Side-chain swaps in an antibody against a bacterial response regulatory domain

The site posed a problem of mixed chemistry. Its helices carried acidic and basic side chains close together, next to valines, a leucine and a strand with backbone groups available for hydrogen bonding. A binder had to cover the nonpolar parts without leaving charges buried and unpaired. The target was a bacterial response regulatory domain-containing protein, and the binder was an antibody Fv.

Target sequence: MPLFNVMVIDDEIDFMETIVNRLQKRNLKAVGVGSGEEALKLIDQESFDVILLDIKMPGGMDGIETLREIKRRQPLAEVILLTGHASVETSIEGMKLGAFDYLLKPMKFEEVLIKMAAAFEKKALHEGKICGAKIQELRRPGDR

Starting design: VH: QVQLQESGPGLVKPSETLSLTCTVSGFSVSNHFWHWVRQAPGKGLEWLGVIDDDGETYYNTPFTSRLTISVDTSKNQFSLKLSSVTAADTAVYYCARQVNNAFDHWGQGTLVTVSS VL: EIVLTQSPDFQSVTPKEKVTITCRASQSVYIQLHWYQQKPDQSPKLLIKHIPLLQSGIPSRFSGSGSGTDFTLTINSLEAEDAATYYCQQNYELPATFGQGTKLEIK

Predicted structure:
């Protein structure tokens, strides 16, 4: 069966590393990238179930462009946008382009897990996968 | 800019404890996973262990009884102690930062010689 | 423990030529295979992470490919400064492990 695969796309290394490490401690397959360009290179190699995407990334591809390319290449990947207050309008645009949901920074890791579990359930229904054990890992209390 | 600097005695007697400190600058030691790697003269890289962002450790199997890795957040440092050393423990010791599973920054390395 | 086996152990190469170094893992590490360069008397330096992703500041002549258990580092048009020892590494499953190294020399 395919593994539950997560990608975290955020140019802020500390935030990205914190999320990736905590997901990996929960026995989830997770990888982080710092740009949309790097994300698309990984998308071309492997399928992902859930993608956390920072909407505001300086430099090359912005978050909306990245979202559009992700959904074109992997339409069943569920994208959760990470946004600040200044980016809420862009996140609403992202929802219209097929993002699963968004989260406002700063956020608790537990809030991330709740959104990811919901996104994984949606993806699993579309793919016909049985994902109960993986959803329970995302909803397991106690990260400390 | 992140910098890592190993420090400690360059010479250690057999059966004693090798003790090294890695000083981290440009970033907090609390936010990342920190590794120790060593390299015997003319040999390859050997992973020793890691301390994670919660202070939990994992040691490579040959070292589980002799190795201690710890962190001092007040000094922004993490440390290695390797007990009961022999000549086989002579090596250059590196500290390294983990980002996204890879080791993106390494210290300059410090040679530790175990000799009578 | 995941064993990484590199090939070749050493290679003497003419500048401007293409160089290929392979790494084989004893079990799948997915895309989480990294490459490091170590010049004489220097620390290892991260070149490539998660197979195709070039570390910031690394020249585009370096590239990585592969997945699962079979991986390749390629240097297109070797430069004199690329004389070094190259290591593959996995940290997907603890204990982290390195390949035995591949030494490149310039003819």
């Amino acid at each position: 069966m395919p593994l539950f695969n997560v990608m975290v796309i955020d140019d802020e290394i500390d935030f990205m590393e914190t999320i990736v490490n905590r997901l990996q401690k929960r026995n989830l397959k997770a990888v982080g990238v710092g740009s949309g360009e790097e994300a698309l290179k990984l998308i071309d190699q492997e399928s992902f179930d859930v993608i956390l995407l920072d909407i505001k990334m300086p430099g090359g591809m912005d978050g909306i462009e990245t979202l559009r390319e992700i959904k074109r290449r992997q339409p069943l990947a569920e994208v959760i946008l990470l946004t600040g207050h200044a980016s809420v309008e862009t996140s609403i645009e992202g929802m219209k382009l097929g993002a699963f949901d968004y989260l406002l920074k700063p956020m608790k890791f537990e809030e991330v897990l709740i959104k990811m579990a919901a996104a994984f359930e949606k993806k699993a229904l579309h793919e016909g996968k049985i994902c109960g054990a993986k959803i329970q890992e995302l909803r397991r209390p106690g990260d400390r | 800019q992140v910098q890592l600097q190993e420090s400690g005695p360059g010479l250690v007697k057999p059966s004693e404890t090798l003790s090294l400190t890695c000083t981290v600058s440009g970033f907090s030691v609390s936010n990342h996973f920190w590794h120790w790697v060593r390299q015997a003269p003319g040999k390859g890289l050997e992973w020793l262990g890691v301390i994670d962002d919660d202070g939990e450790t994992y040691y490579n199997t040959p070292f589980t009884s002799r190795l201690t890795i710890s962190v001092d957040t007040s000094k922004n440092q993490f440390s290695l102690k390797l007990s009961s050393v022999t000549a086989a423990d002579t090596a250059v010791y590196y500290c390294a930062r983990q980002v996204n599973n890879a080791f993106d920054h390494w210290g300059q390395g410090t040679l530790v010689t175990v000799s009578s | 423990e995941i064993v990484l086996t590199q090939s070749p152990d050493f290679q003497s190469v003419t500048p401007k030529e293409k160089v290929t170094i392979t790494c084989r893992a004893s079990q799948s590490v997915y895309i989480q295979l990294h490459w490091y360069q170590q010049k004489p008397d220097q620390s290892p330096k991260l070149l490539i992470k998660h197979i195709p992703l070039l570390q910031s500041g690394i020249p585009s002549r370096f590239s990585g490919s592969g997945s699962g258990t079979d991986f390749t580092l390629t240097i297109n048009s070797l430069e004199a400064e690329d004389a070094a020892t190259y290591y593959c590494q996995q940290n997907y499953e603890l204990p982290a492990t390195f390949g035995q190294g591949t030494k490149l020399e310039i003819k």

All structures and rankings here came from computed predictions, and no affinity was measured. Residues were numbered sequentially along each chain, not by an antibody scheme. Each step was made on the template, meaning the best design so far, and compared with it.

Step 1 made two light-chain swaps in CDR-L2, H50W and I51N, and ranked worse. Light-chain H50 had rested against target V31, while light-chain I51 had only grazed target Q45. The variant could not be placed reliably, so there were no new contacts to read. The larger tryptophan may have crowded the strand, but its effect could not be separated from that of the asparagine.

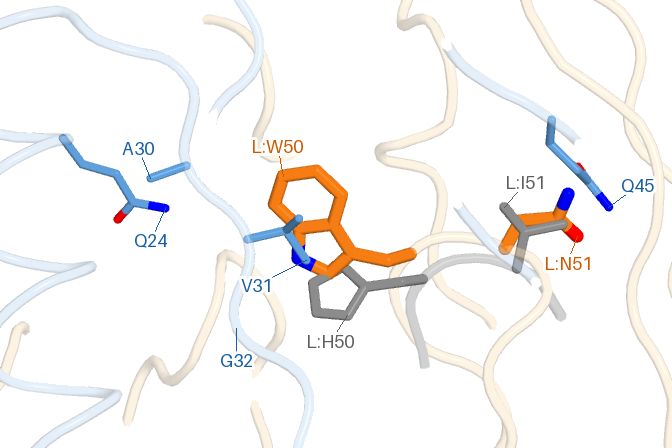
Light-chain H50W and I51N near target Q24, V31 and Q45, with old side chains in gray, new ones in orange and target residues in blue. Here and below, any dashes link polar atoms that lie close in one sampled model; the discussion ignores those that don't recur across predictions.

Step 2, heavy-chain H32Y in CDR-H1, ranked about level with the template. Like histidine, tyrosine hydrogen-bonded to target D14 and lay against target E17, although heavy-chain F27 lost its contact with target D14. One polar ring seemed able to stand in for the other in this setting. The swap was not kept.

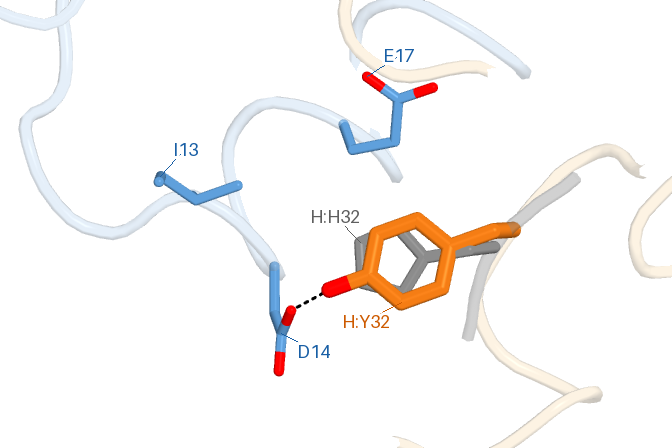
Heavy-chain H32Y beside target I13, D14 and E17.

Step 3 introduced heavy-chain D54W in CDR-H2 and was predicted to weaken binding. The aspartate had formed a salt bridge with target K25, as had heavy-chain D52 and D53. No dependable pose emerged for the variant. Trading that charge pair for a bulky indole was a plausible cost, and the starting design remained the template.

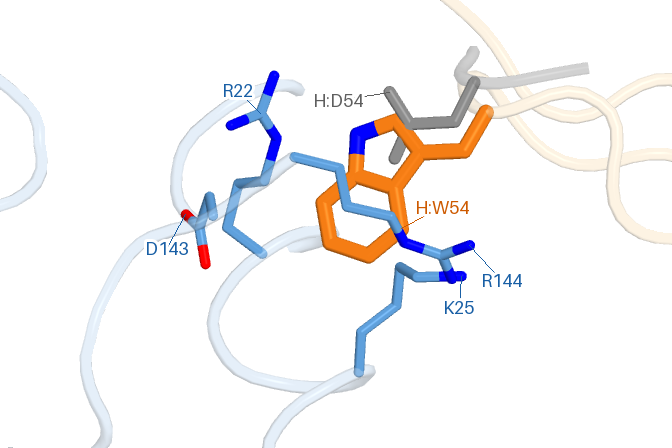
Heavy-chain D54W with target R22, K25, D143 and R144.

Step 4 combined heavy-chain N31R and F33D with light-chain Y30G, and the result was far superior by the score. Heavy-chain N31 had only brushed target D14 and E17, whereas the longer arginine reached a hydrogen bond with target T18. Heavy-chain F33 had lain against target N21 and K25, which the aspartate scarcely reached. Light-chain Y30 had covered target K29 and E46, and glycine kept only a marginal contact with the latter.

Elsewhere, light-chain I31, Q32 and P52 gained packing against target Q45, V31 and K41, respectively. Heavy-chain F27 left target D14, and hydrogen bonds were lost from heavy-chain N100 to target E17 and from light-chain Q32 to target A30. Removing two rings may have let the light chain settle closer, and the new charges complemented nearby target charges, but no single swap could be credited. All three entered the template.

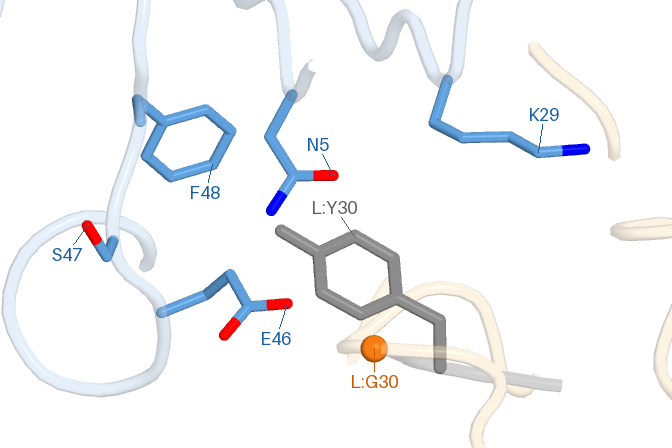
Light-chain Y30G near target K29, E46 and F48.

Step 5 paired heavy-chain D53E with light-chain P52Y and ranked better. The glutamate, one methylene longer, exchanged a salt bridge to target K25 for a hydrogen bond to target N21. Where proline had touched target K41, tyrosine lay across target L42 and Q45 and hydrogen-bonded to target E46. Light-chain Q32 regained its bond to the backbone of target A30, though both it and light-chain I31 lost some packing. Added reach at either position could have explained the gain, and both swaps were carried forward.

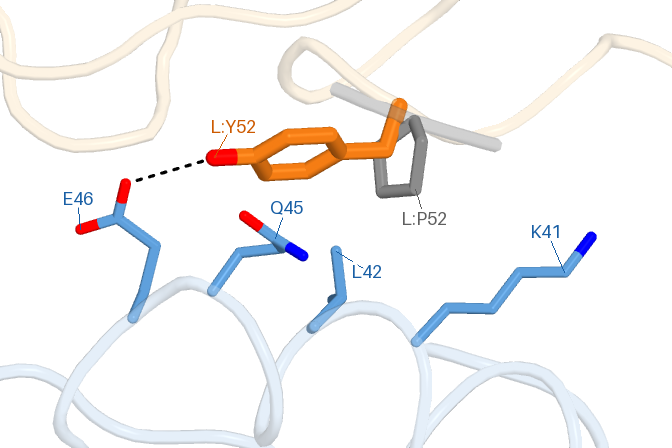
Light-chain P52Y among target K41, L42, Q45 and E46.

Step 6, heavy-chain R31F, was inferior by the score. The arginine's hydrogen bond to target T18 disappeared, and phenylalanine found no lasting partner. Light-chain Q32 also lost its bond to target A30. This acidic stretch of helix apparently suited a flexible, positively charged donor better than a nonpolar ring, and the arginine stayed.

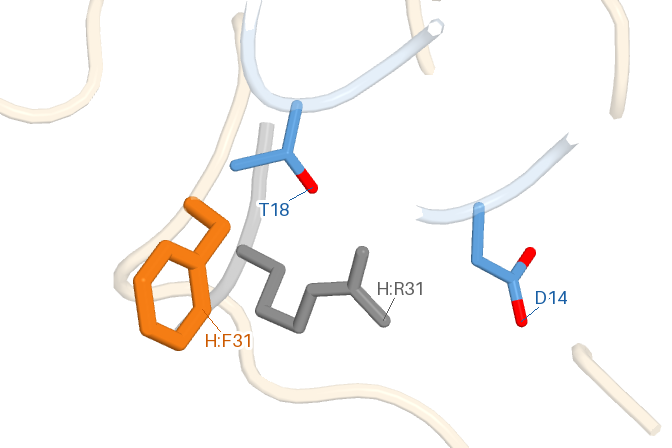
Heavy-chain R31F with target D14 and T18.

Step 7 made heavy-chain H32Y on the current template, where it ranked far worse. Tyrosine preserved the histidine's packing against target E17 and added a hydrogen bond to target D14. Heavy-chain N100 gained contacts with target E17 and V31, but heavy-chain E53 lost its bond to target N21. These changes did not readily explain so large a drop. The contrast with step 2 suggested that tolerance for the larger ring depended on the surrounding residues.

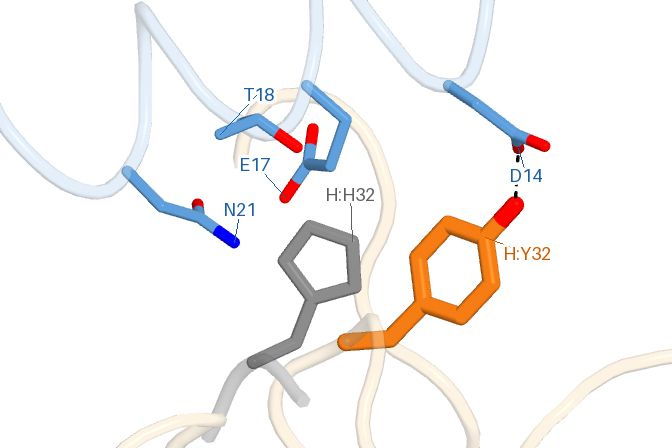
Heavy-chain H32Y alongside target D14, E17, T18 and N21.

In step 8, heavy-chain N100T and light-chain Y92F together were predicted to weaken binding greatly. The asparagine, in CDR-H3, had sat against target G32 and hydrogen-bonded to its backbone. Threonine instead touched target M16 and made a backbone hydrogen bond with target E17. The tyrosine, in CDR-L3, had held target K29 through packing and a backbone hydrogen bond, while phenylalanine made no persistent contact.

Heavy-chain CDR-H1 gained contacts with target D14, but heavy-chain E53 and V99 let go of target N21 and E17. The pattern suggested a shift away from the strand for which new helix contacts did not compensate. Neither swap was tested alone, and neither was kept.

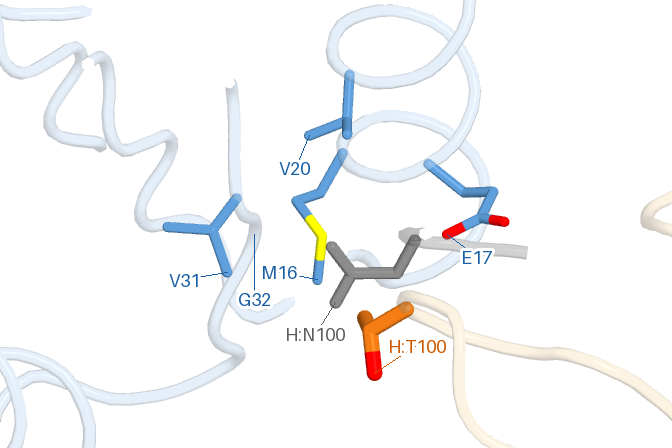
Heavy-chain N100T near target M16, E17, V31 and G32.

Step 9 introduced heavy-chain N100R and light-chain Q32R, and was far inferior by the score. The original amides had hydrogen-bonded to the target backbone at G32 and A30, respectively. The variant gave no trustworthy pose. Long, charged side chains may not have fitted so close to the strand, though either swap could have been responsible.

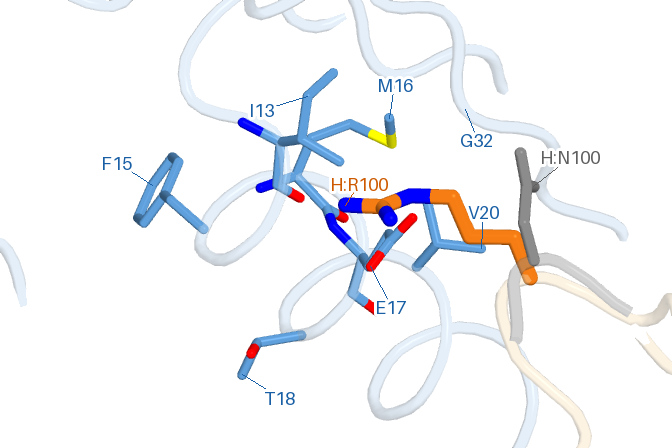
Heavy-chain N100R, with the variant laid onto the earlier design's pose, near target M16, E17, V20 and G32.

Step 10, light-chain L53Y in CDR-L2, ranked far worse. Leucine had nestled against target E38, K41 and L42, and with tyrosine the complex could not be modelled with confidence. A branched aliphatic group seemed the easier fit against that helix, at least with the rest of this template unchanged.

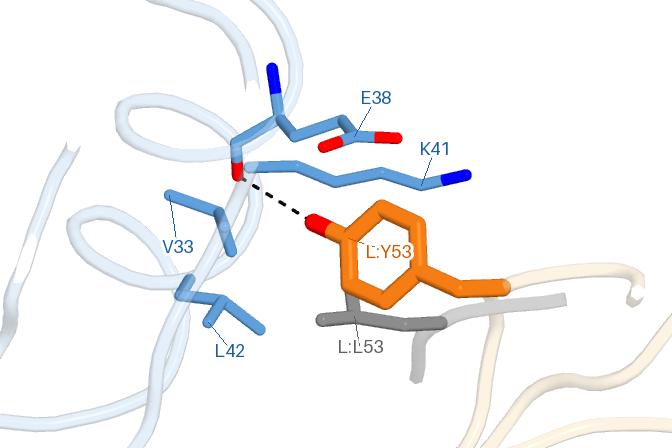
Light-chain L53Y with target V33, E38, K41 and L42.

Step 11 combined heavy-chain D54F with light-chain L53Y and scored about the same as the template. The tyrosine retained the leucine's packing with target E38 and L42 and hydrogen-bonded to the backbone of target E38. Phenylalanine lay against target K25, D143 and R144, where aspartate had merely grazed the lysine. The salt bridge to target K25 passed from heavy-chain D52 to E53, and the bond to target A30 from light-chain Q32 to heavy-chain N101. Set beside step 10, the phenylalanine appeared to offset the tyrosine's cost, perhaps through its added packing. The template did not change.

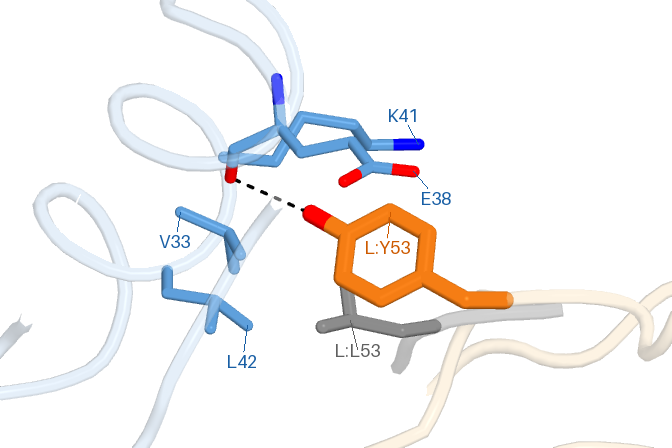
Light-chain L53Y in the paired variant, beside target V33, E38, K41 and L42.

Step 12, light-chain Y52V, was predicted to strengthen binding. Valine gave up the tyrosine's hydrogen bond to target E46 and its contact with target L42, and sat against target K41 and Q45. Light-chain I31 regained packing with target Q45, while light-chain Q32 lost its bond to target A30. A compact nonpolar side chain may have let the neighbouring loops fit the helix more closely, outweighing the lost bonds. Valine entered the template.

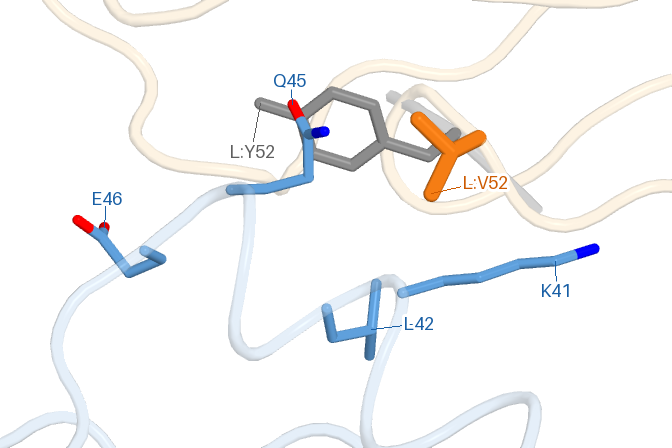
Light-chain Y52V among target K41, L42, Q45 and E46.

Step 13, heavy-chain D54E, left the ranking essentially unchanged. Neither acid held a steady contact with the target, so the extra methylene presumably had little to act on. The aspartate was retained.

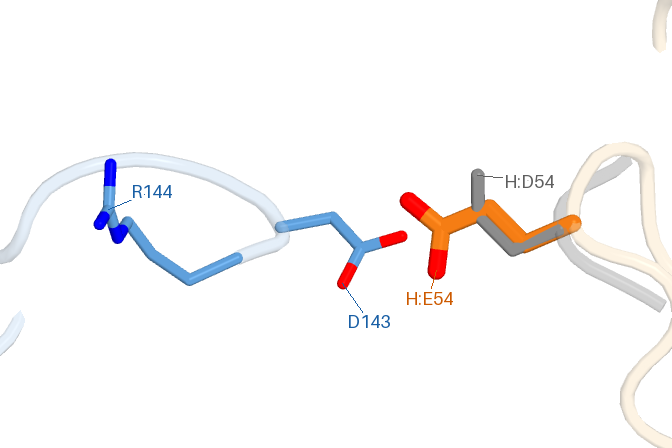
Heavy-chain D54E with target D143 and R144.

Step 14 brought together heavy-chain R31N and H32Y and light-chain V52P, and ranked far worse. In the template, heavy-chain R31 had formed a salt bridge with target D14 and a hydrogen bond with target T18. Heavy-chain H32 had leaned on target E17 and N21, and light-chain V52 on target K41 and Q45. No reliable pose showed what replaced these contacts. The result agreed with steps 6 and 7, but the loss could not be divided among the swaps.

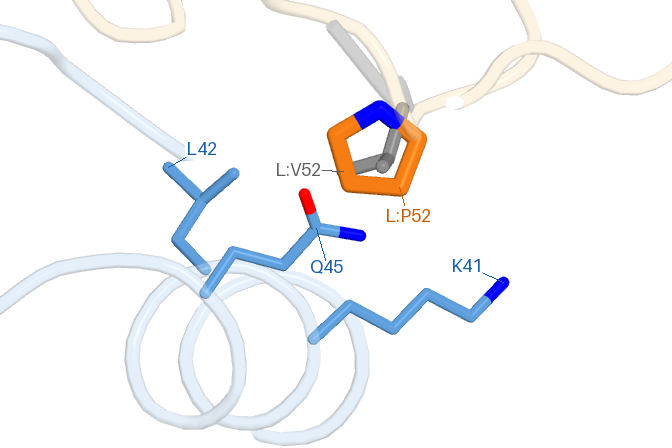
Light-chain V52P near target K41, L42 and Q45.

The best design was the template from step 12, carrying heavy-chain N31R, F33D and D53E and light-chain Y30G and P52V relative to the start. It ranked far better than the starting design, and its interface was predicted with confidence.

Final design: VH: QVQLQESGPGLVKPSETLSLTCTVSGFSVSRHDWHWVRQAPGKGLEWLGVIDEDGETYYNTPFTSRLTISVDTSKNQFSLKLSSVTAADTAVYYCARQVNNAFDHWGQGTLVTVSS VL: EIVLTQSPDFQSVTPKEKVTITCRASQSVGIQLHWYQQKPDQSPKLLIKHIVLLQSGIPSRFSGSGSGTDFTLTINSLEAEDAATYYCQQNYELPATFGQGTKLEIK

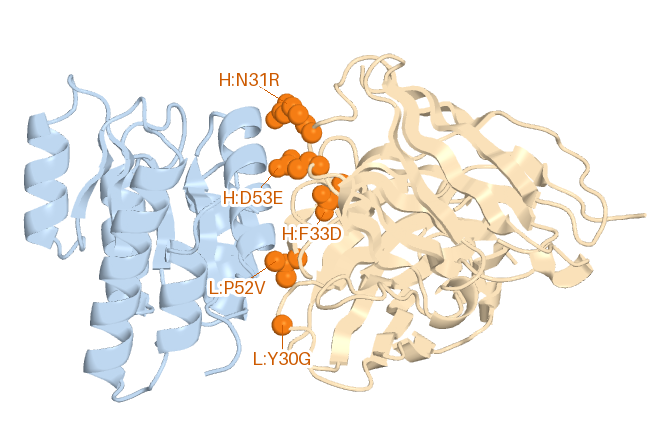
The whole final complex, with the target in pale blue, the binder in pale orange and side chains that differ from the start as orange spheres.

Along the target helix from D14 to K25, the predictions favored complementary charges. Heavy-chain R31 met target D14 and T18, and heavy-chain H32 supplied a small ring against target E17 and N21. Acidic heavy-chain D33, D52 and E53 gathered around target K25, with the first forming the salt bridge and the last also bonding to target N21. On the strand, the favored design kept heavy-chain N100 as a short amide at the backbone of target G32, light-chain H50 against target V31 and light-chain Y92 at target K29, although these were only changed in paired swaps. Around target K41, L42 and Q45, it used modest aliphatic side chains at light-chain I31, V52 and L53.

The predictions argued against phenylalanine at heavy-chain 31, tyrosine at heavy-chain 32 once the surrounding residues had changed, and a pair of arginines facing the strand. Tyrosine was inferior to valine at light-chain 52, and was tolerated at light-chain 53 only alongside heavy-chain D54F. Overall, they favored matched charges on one helix, backbone hydrogen bonds along the strand and compact nonpolar packing on the other helix.